# Side-chain swaps in a minibinder against a DUF4296 protein

The target is a DUF4296 domain-containing protein from Cytophagia, and the sequence shown may be just one domain of it. Its site is mostly helical, with hydrophobic side chains bordered by charged ones and a short glycine-methionine-threonine loop to one side.

Target sequence: MIRRTLIYFSLFSLLLFGCQDEPEVPEGTVSEAKMAQILTDIHILEARVGRLGMTSLDSSTIVTEHMKLQIFKKYGVDSATYNKSYQFYSTNPVFLERIYNTVVKDLETRQKKKNYKGL

Starting binder, 68 residues: GRERERGREGDGDRERERERERERERQLEKIYDRLMALADKAGLNPPRWRRIVDRILRYAYQFAKSDQ

Computed backbone of the complex, before any changes:
């Protein structure tokens, strides 16, 4: 009885060890949770600007970049820190997919709150 | 009179709305292409990543639309 249980724990431990290796996150990197919040706001911003249907790329780019600075200020990060964090996450598939799955959930949550109106 | 004026304004408004709609599609395509380029850079699984990107764009545009 106990010997079979030890064998199962050993096999289970091998599976866990092999599946959970993550790269070291550089010091000063924006957390995954905050990065997801920033990216959610950026995608909503891009959708808002896109809905305007502006035919001037310069105008669209200027508005988008200006409003991104306001997003960074909202979350207490500067653009250099955001850019470094984005570069790190965007070259690491485990982090990138996890962050963007959170962005999907955040957008769903914001949509539900807007539909309820007053939350 | 007024029916002719409304009809004429309606035709111009429809053309301007179609032009804005084409530009919105171009803007959406640019964002889609940028996000899909991350698949190559990061080594993501393309079908799984495509589904995530589709949800991001759909939900963000639905949220932006309902702002009005």

All structures and binding outcomes here are computed, not measured.

The binder has two helices joined by a loop. Its first helix runs from the target's Gly53–Thr55 loop past Glu46 to Thr91. Its second crosses the target's Tyr100 and Leu107 and ends near Arg48 and Lys114. Every swap is made in the binder, and each design is built from and compared with the running best.

## Design 1: Lys41Asn/Ala42Met

Lys41Asn/Ala42Met makes the binder far less likely to bind, by the model. Both original residues sit at the end of the first helix, against the target's Thr91. Methionine may be too long for alanine's space, but the model finds no reliable arrangement of the new complex, so the cause is uncertain. The starting binder remains the running best.

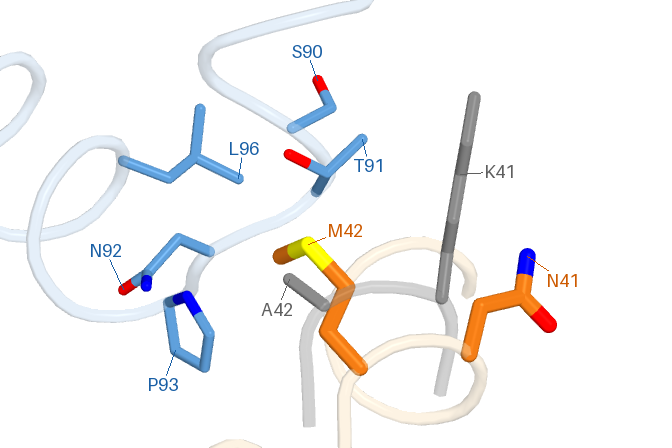
Lys41Asn/Ala42Met near the target's Ser90, Thr91 and Pro93, with old side chains in gray, new ones in orange and target residues in blue. Each close-up shows one of several predicted models, with close polar atoms joined by dashes; the text follows the consensus of the predictions, so the two can differ.

## Design 2: Leu44Val/Ile56Val

With Leu44Val/Ile56Val, predicted affinity rises. In the binder's loop, Val44 keeps leucine's contacts with the target's Pro93 and Glu97. In the second helix, Val56 still meets the target's His43, Tyr100 and Leu107 but no longer reaches Val103 or Val104. Smaller hydrophobic side chains may let the binder settle more comfortably, though neither swap can be credited alone. Both are carried forward as the running best.

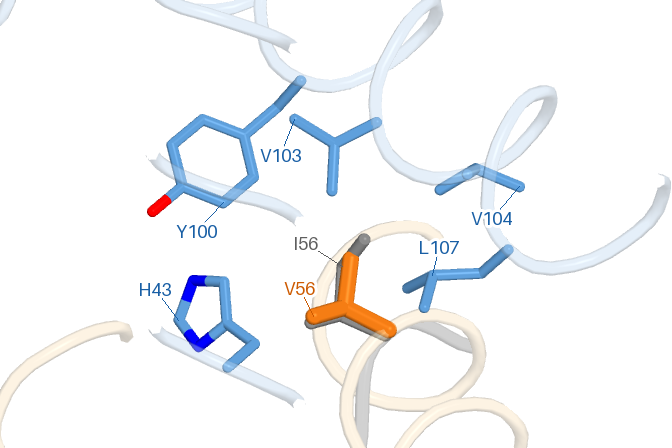
Ile56Val beside the target's His43, Tyr100, Val103, Val104 and Leu107.

## Design 3: Glu21Asp/Gln27Glu/Trp49Phe

The modelled interaction gets much weaker with Glu21Asp/Gln27Glu/Trp49Phe. Binder position 21 has no lasting contact in either form, Glu27 keeps the hydrogen bond to the target's Ser60, and Phe49 lies on Leu96 and Tyr100 as tryptophan does. The binder's Val56 does lose the target's Tyr100. Burying a new charge at position 27 could be costly, but the contacts hardly explain so large a drop.

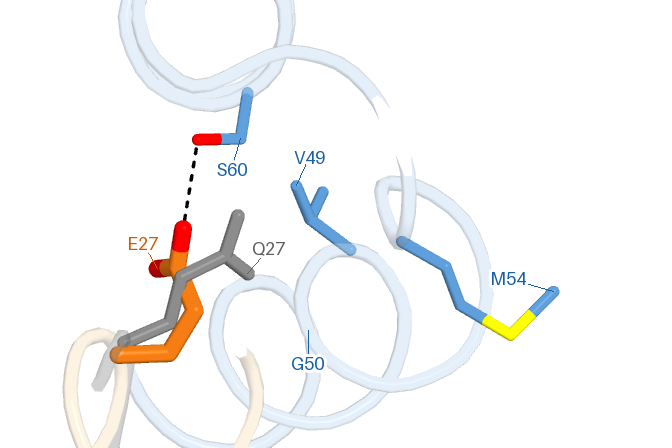
Gln27Glu near the target's Val49, Gly50, Met54 and Ser60.

## Design 4: Trp49Phe/Phe63Ile

Trp49Phe/Phe63Ile leaves predicted affinity about level. Phe49 again covers the target's Leu96 and Tyr100, suggesting that a smaller ring can serve. Near the binder's C-terminus, Ile63 keeps phenylalanine's packing against the target's Ile44, Arg110 and Lys114 and adds Leu107 and Gln111. Backbone hydrogen bonds from position 63 disappear, as does a bond from the binder's Ser66 to the target's Lys114. Gains and losses may cancel, and design 2 stays the running best.

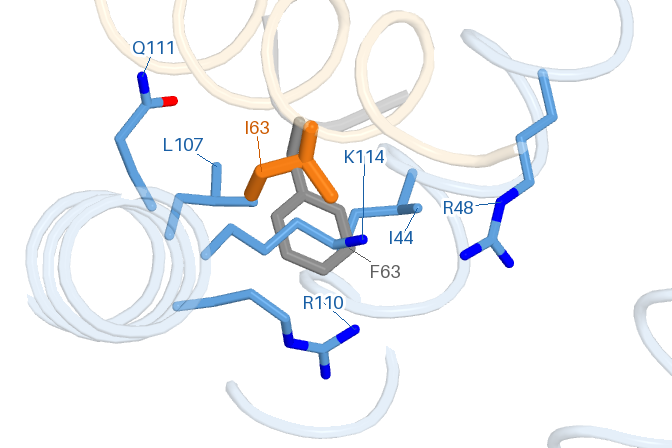
Phe63Ile among the target's Ile44, Leu107, Arg110, Gln111 and Lys114.

## Design 5: Arg24Pro/Arg34Leu/Leu35Gln

Arg24Pro/Arg34Leu/Leu35Gln is far inferior by the score, and no dependable complex emerges. In the running best, Arg24 hydrogen-bonds to the backbone of the target's Arg51, Arg34 forms a salt bridge with Glu46, and Leu35 rests on His43 and Tyr100. Proline tends to break a helix, leucine cannot form a salt bridge, and glutamine is polar where the partners are rings. Any of these could destabilize the first helix's hold.

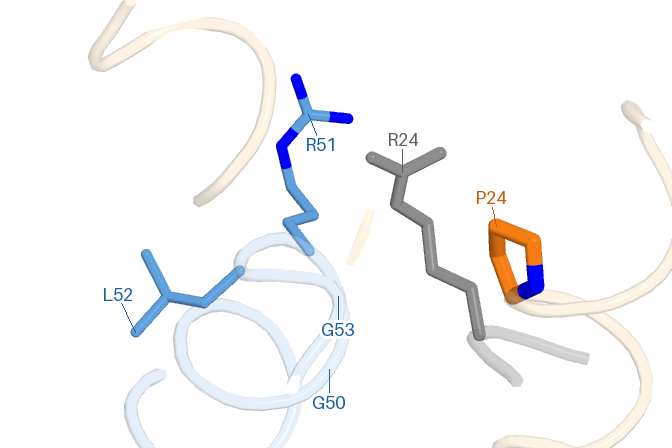
Arg24Pro beside the target's Gly50, Arg51, Leu52 and Gly53.

## Design 6: Glu23Met/Ala42Phe/Tyr59Asn

Predicted affinity falls with Glu23Met/Ala42Phe/Tyr59Asn. Of the target's Gly53–Thr55 loop, Met23 keeps only Thr55. Phe42 presses on the target's Ser90 and Thr91, which alanine only grazes. Asn59 retains the target's Leu107 but gives up Val104 and the hydrogen bond to Glu108, and the binder's Val56 loses Leu107. Thinner hydrophobic coverage by the second helix is one plausible cause.

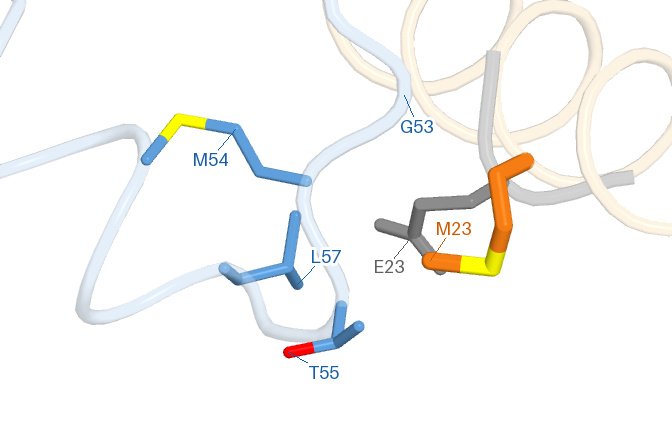
Glu23Met next to the target's Gly53, Met54, Thr55 and Leu57.

## Design 7: Glu21Asp/Tyr61Phe

Glu21Asp/Tyr61Phe is about as likely to bind as the running best, by the model, and is not kept. Asp21 remains outside the interface. Phe61 keeps tyrosine's contact with the target's Ala47 and adds Arg51, so the hydroxyl appears dispensable. With Glu21Asp and Trp49Phe each tolerated in another pairing, Gln27Glu becomes the leading suspect in design 3.

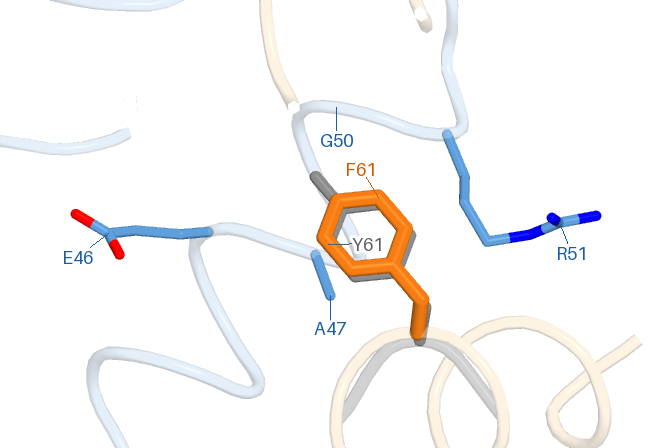
Tyr61Phe near the target's Glu46, Ala47, Gly50 and Arg51.

## Design 8: Arg20Gly/Lys30Arg/Ala64Leu

Under Arg20Gly/Lys30Arg/Ala64Leu, the modelled interaction weakens sharply. Gly20 loses arginine's contact with the target's Gly53, while position 30 only brushes Leu57 in either form. Ala64 fits against the target's Ala47 and Arg48, whereas Leu64 trades Arg48 for Ile44 and a backbone hydrogen bond to Arg51. The binder's Arg24 and Gln27 also lose their hydrogen bonds to the target. Glycine may loosen the first helix, or leucine's bulk may shift the whole binder.

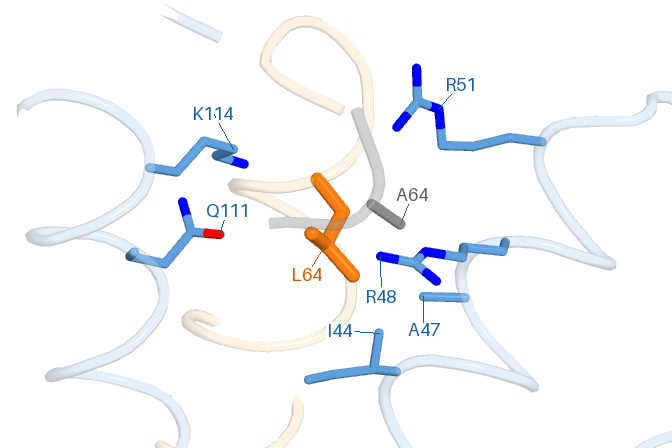
Ala64Leu among the target's Ile44, Ala47, Arg48 and Arg51.

## Design 9: Leu35Val/Gln62Leu/Ser66Pro

Leu35Val/Gln62Leu/Ser66Pro brings a steep fall in predicted affinity. The shorter Val35 reaches the target's Tyr100 but not His43, and position 62 stays marginal. Pro66 loses serine's hydrogen bonds to the target's Lys114, and the salt bridge from the binder's Asp67 to the target's Arg48 breaks. Proline may distort the helix end, while valine may leave a gap in the middle of the interface.

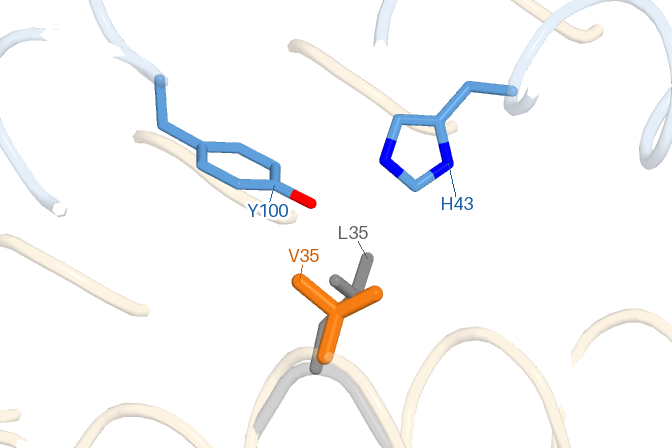
Leu35Val beside the target's His43 and Tyr100.

## Design 10: Arg24Glu/Tyr59Leu

By the score, Arg24Glu/Tyr59Leu roughly ties with the running best, which stays in place. Glu24 exchanges a hydrogen bond to the backbone of the target's Arg51 for a salt bridge with that residue. Leu59, like Asn59 earlier, keeps only the target's Leu107. Either the new charge pair offsets that loss, or tyrosine's additional contacts matter little.

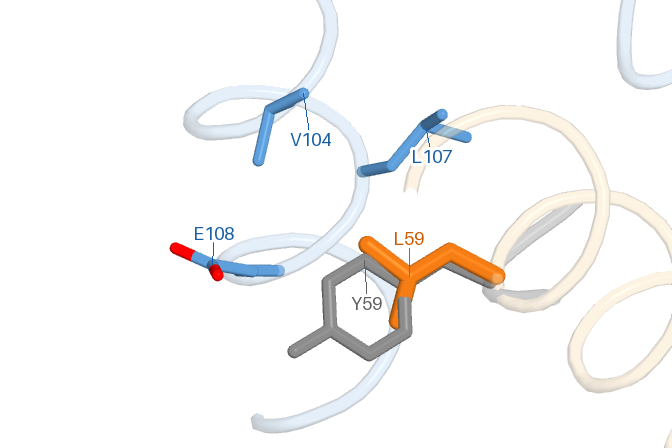
Tyr59Leu near the target's Val104, Leu107 and Glu108.

## Design 11: Leu38Ile/Asn45Leu/Phe63Leu

Leu38Ile/Asn45Leu/Phe63Leu is less likely to bind, by the model. Ile38 keeps the target's Tyr86 but exchanges Leu96 for Ser90. Leu45 finds no stable partner, and the neighboring binder residue Val44 loses the target's Pro93 and Glu97. Leu63 packs much as isoleucine does but misses the target's Lys114. The cost may come from the disturbed loop, the helix end, or both.

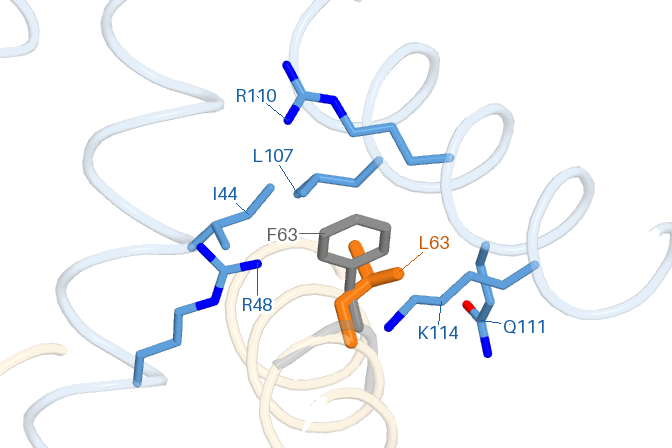
Phe63Leu among the target's Ile44, Leu107, Arg110, Gln111 and Lys114.

## Design 12: Val44Glu/Phe63Ala

Val44Glu/Phe63Ala proves markedly inferior by the score. Glu44 only skims the target's Pro93 and no longer meets Glu97, whose like charge may repel it. Ala63 touches just the target's Ile44, giving up Arg110, Gln111 and Lys114. Both swaps remove hydrophobic surface, from the binder's loop and its helix end respectively, and either could account for the decline.

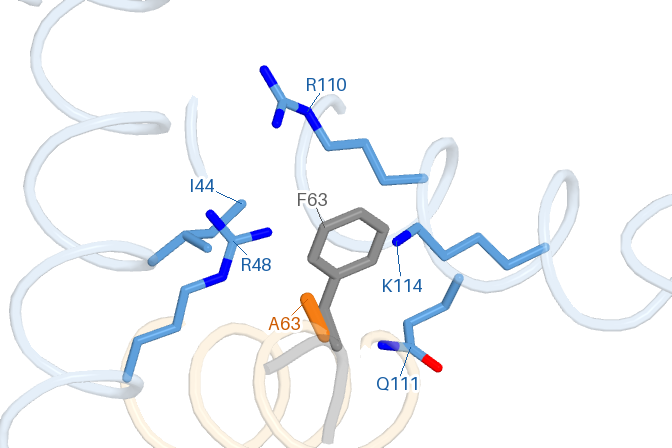
Phe63Ala near the target's Ile44, Arg110, Gln111 and Lys114.

## Design 13: Arg48Asn/Ile52Asn/Gln62Trp

With Arg48Asn/Ile52Asn/Gln62Trp, predicted affinity drops substantially. The binder's Asn48 cannot maintain arginine's salt bridge to the target's Glu97. Asn52 leaves the target's Tyr100 for Val104 and a hydrogen bond to Asn101. Trp62 gains contacts with the target's Gln111, Lys114 and Asn115, but this peripheral packing apparently cannot repay the lost charge pair and hydrophobic cover.

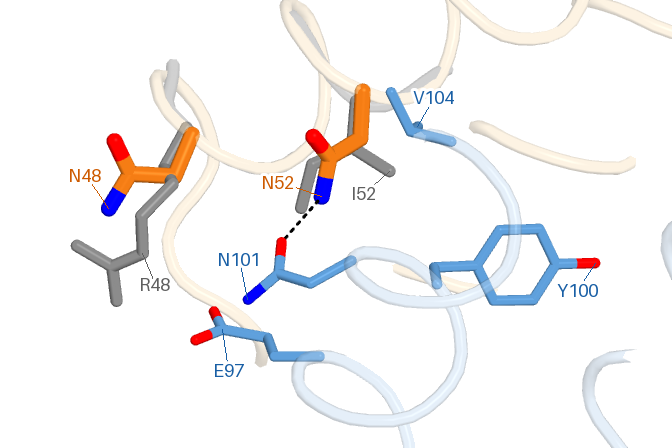
Arg48Asn/Ile52Asn beside the target's Glu97, Tyr100, Asn101 and Val104.

## Design 14: Tyr61Arg/Phe63Leu

Tyr61Arg/Phe63Leu leaves the modelled interaction far weaker. Arg61 scarcely reaches the target's Ala47 and brings positive charge toward a region bearing the target's Arg48 and Arg51. Leu63 again misses the target's Lys114. Since phenylalanine is tolerated at binder position 61, losing the ring or adding the charge probably hurts, although Leu63 may share the cost.

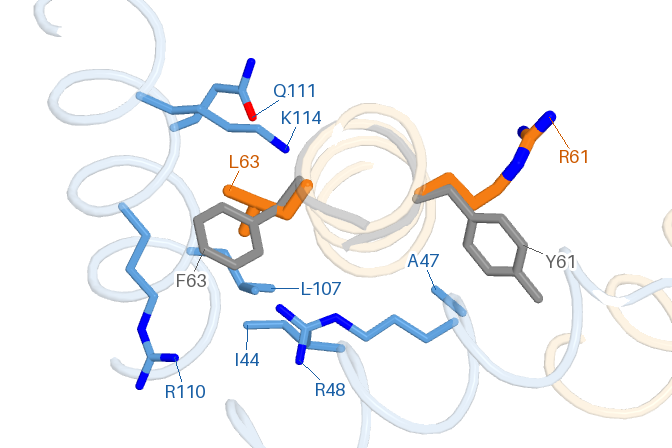
Tyr61Arg/Phe63Leu near the target's Ile44, Ala47, Arg48, Leu107 and Lys114.

## Design 15: Leu38Gln/Ser66Glu

The model rates Leu38Gln/Ser66Glu less likely to bind. Polar Gln38 keeps the target's Tyr86 but loses Leu96, as Ile38 does, hinting that leucine's shape matters here. Glu66 gives up serine's hydrogen bonds and only grazes the target's Lys114. Placing opposite charges near each other does not guarantee a salt bridge.

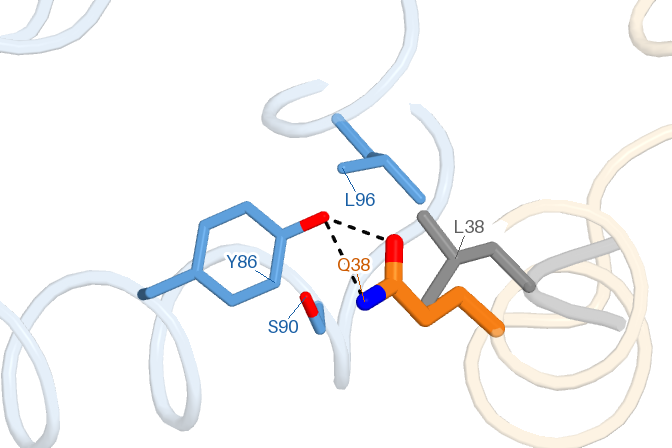
Leu38Gln beside the target's Tyr86, Ser90 and Leu96.

## Design 16: Val44Ala/Tyr61Phe/Phe63Ile

Predicted affinity is essentially unchanged by Val44Ala/Tyr61Phe/Phe63Ile, so design 2 is still the running best. Ala44 loses the target's Pro93 but keeps Glu97, which gains a backbone hydrogen bond from the binder's Asn45. Phe61 and Ile63 repeat their earlier contacts. The loop seems to tolerate a smaller nonpolar residue, and losing the contact between the binder's Lys41 and the target's Thr91 carries no evident penalty.

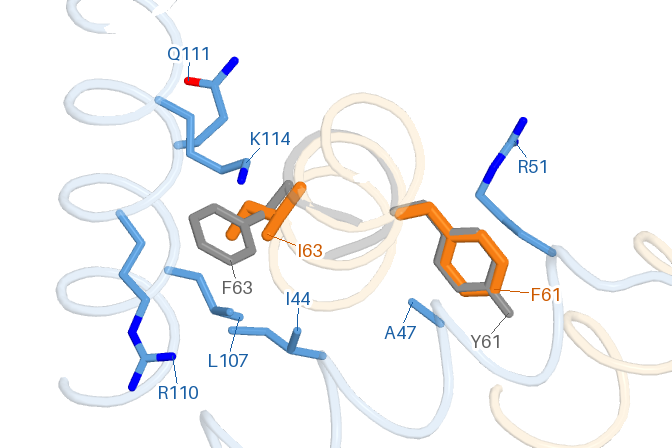
Tyr61Phe/Phe63Ile among the target's Ile44, Ala47, Arg51, Leu107 and Lys114.

## Design 17: Arg2Pro/Glu23Ala/Phe63Ile

Arg2Pro/Glu23Ala/Phe63Ile is superior by the score and becomes the running best. Binder position 2 lies outside the interface before and after. Ala23 keeps the target's Gly53 and Thr55 while releasing Met54, and Ile63 again spans Ile44, Leu107, Arg110, Gln111 and Lys114. The binder's Gln62 gains a hydrogen bond to the target's Gln111, and Ala64 now meets Arg51. Earlier designs with Ile63 only tie, so the gain may depend on its companions, perhaps through shedding a charge against the target's loop.

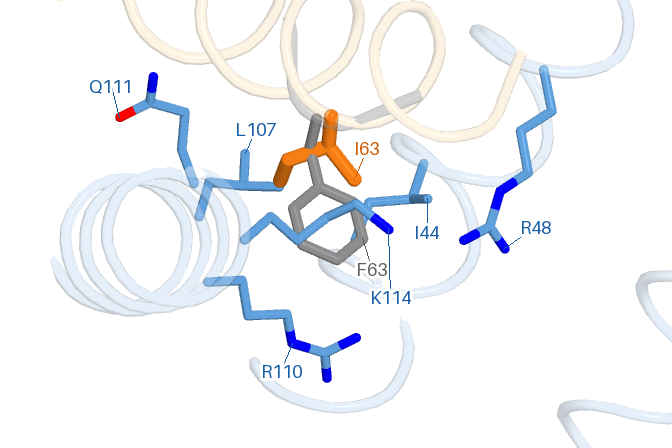
Phe63Ile beside the target's Ile44, Arg48, Leu107, Arg110, Gln111 and Lys114.

## The resulting binder

Design 17 is the best overall, carrying Arg2Pro/Glu23Ala/Leu44Val/Ile56Val/Phe63Ile. It is far superior to the starting binder by the score, and its interface is predicted with confidence.

Final binder: GPERERGREGDGDRERERERERARERQLEKIYDRLMALADKAGVNPPRWRRIVDRVLRYAYQIAKSDQ

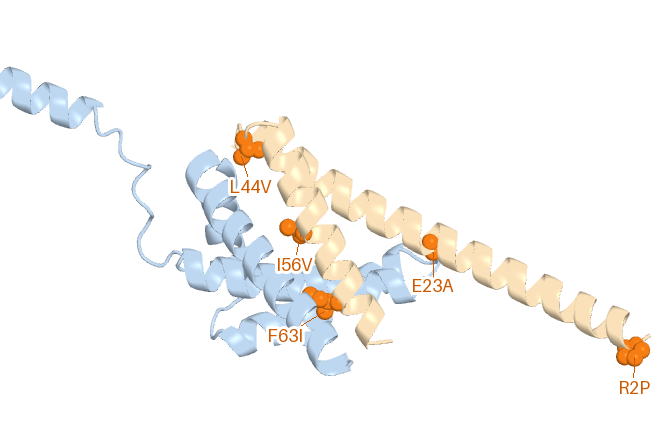
The whole final complex, with the target in pale blue, the binder in pale orange and side chains that differ from the start as orange spheres.

## What this target wants from a binder

The predictions favor a hydrophobic center, with the binder's Leu35, Leu38, Trp49, Ile52 and Val56 covering the target's His43, Tyr86, Leu96, Tyr100 and Leu107. Phenylalanine appears acceptable at binder position 49. Elsewhere on the binder, they favor small nonpolar residues at 23, 44 and 64, an aromatic ring at 61, and isoleucine or phenylalanine at 63, reaching from the target's Ile44 to Lys114.

Around that center, the best model pairs the binder's Arg34 with the target's Glu46, the binder's Arg48 with the target's Glu97, and the binder's Asp67 with the target's Arg48 and Lys114. A neutral binder Gln27 hydrogen-bonds to the target's Ser60.

The predictions disfavor polar replacements in the hydrophobic center, proline in the contacting stretches of helix, bulk at binder positions 42 and 64, glutamate at 27 or 44, arginine at 61, and leucine or alanine at 63. Because every design combines swaps, these preferences for individual positions remain inferences.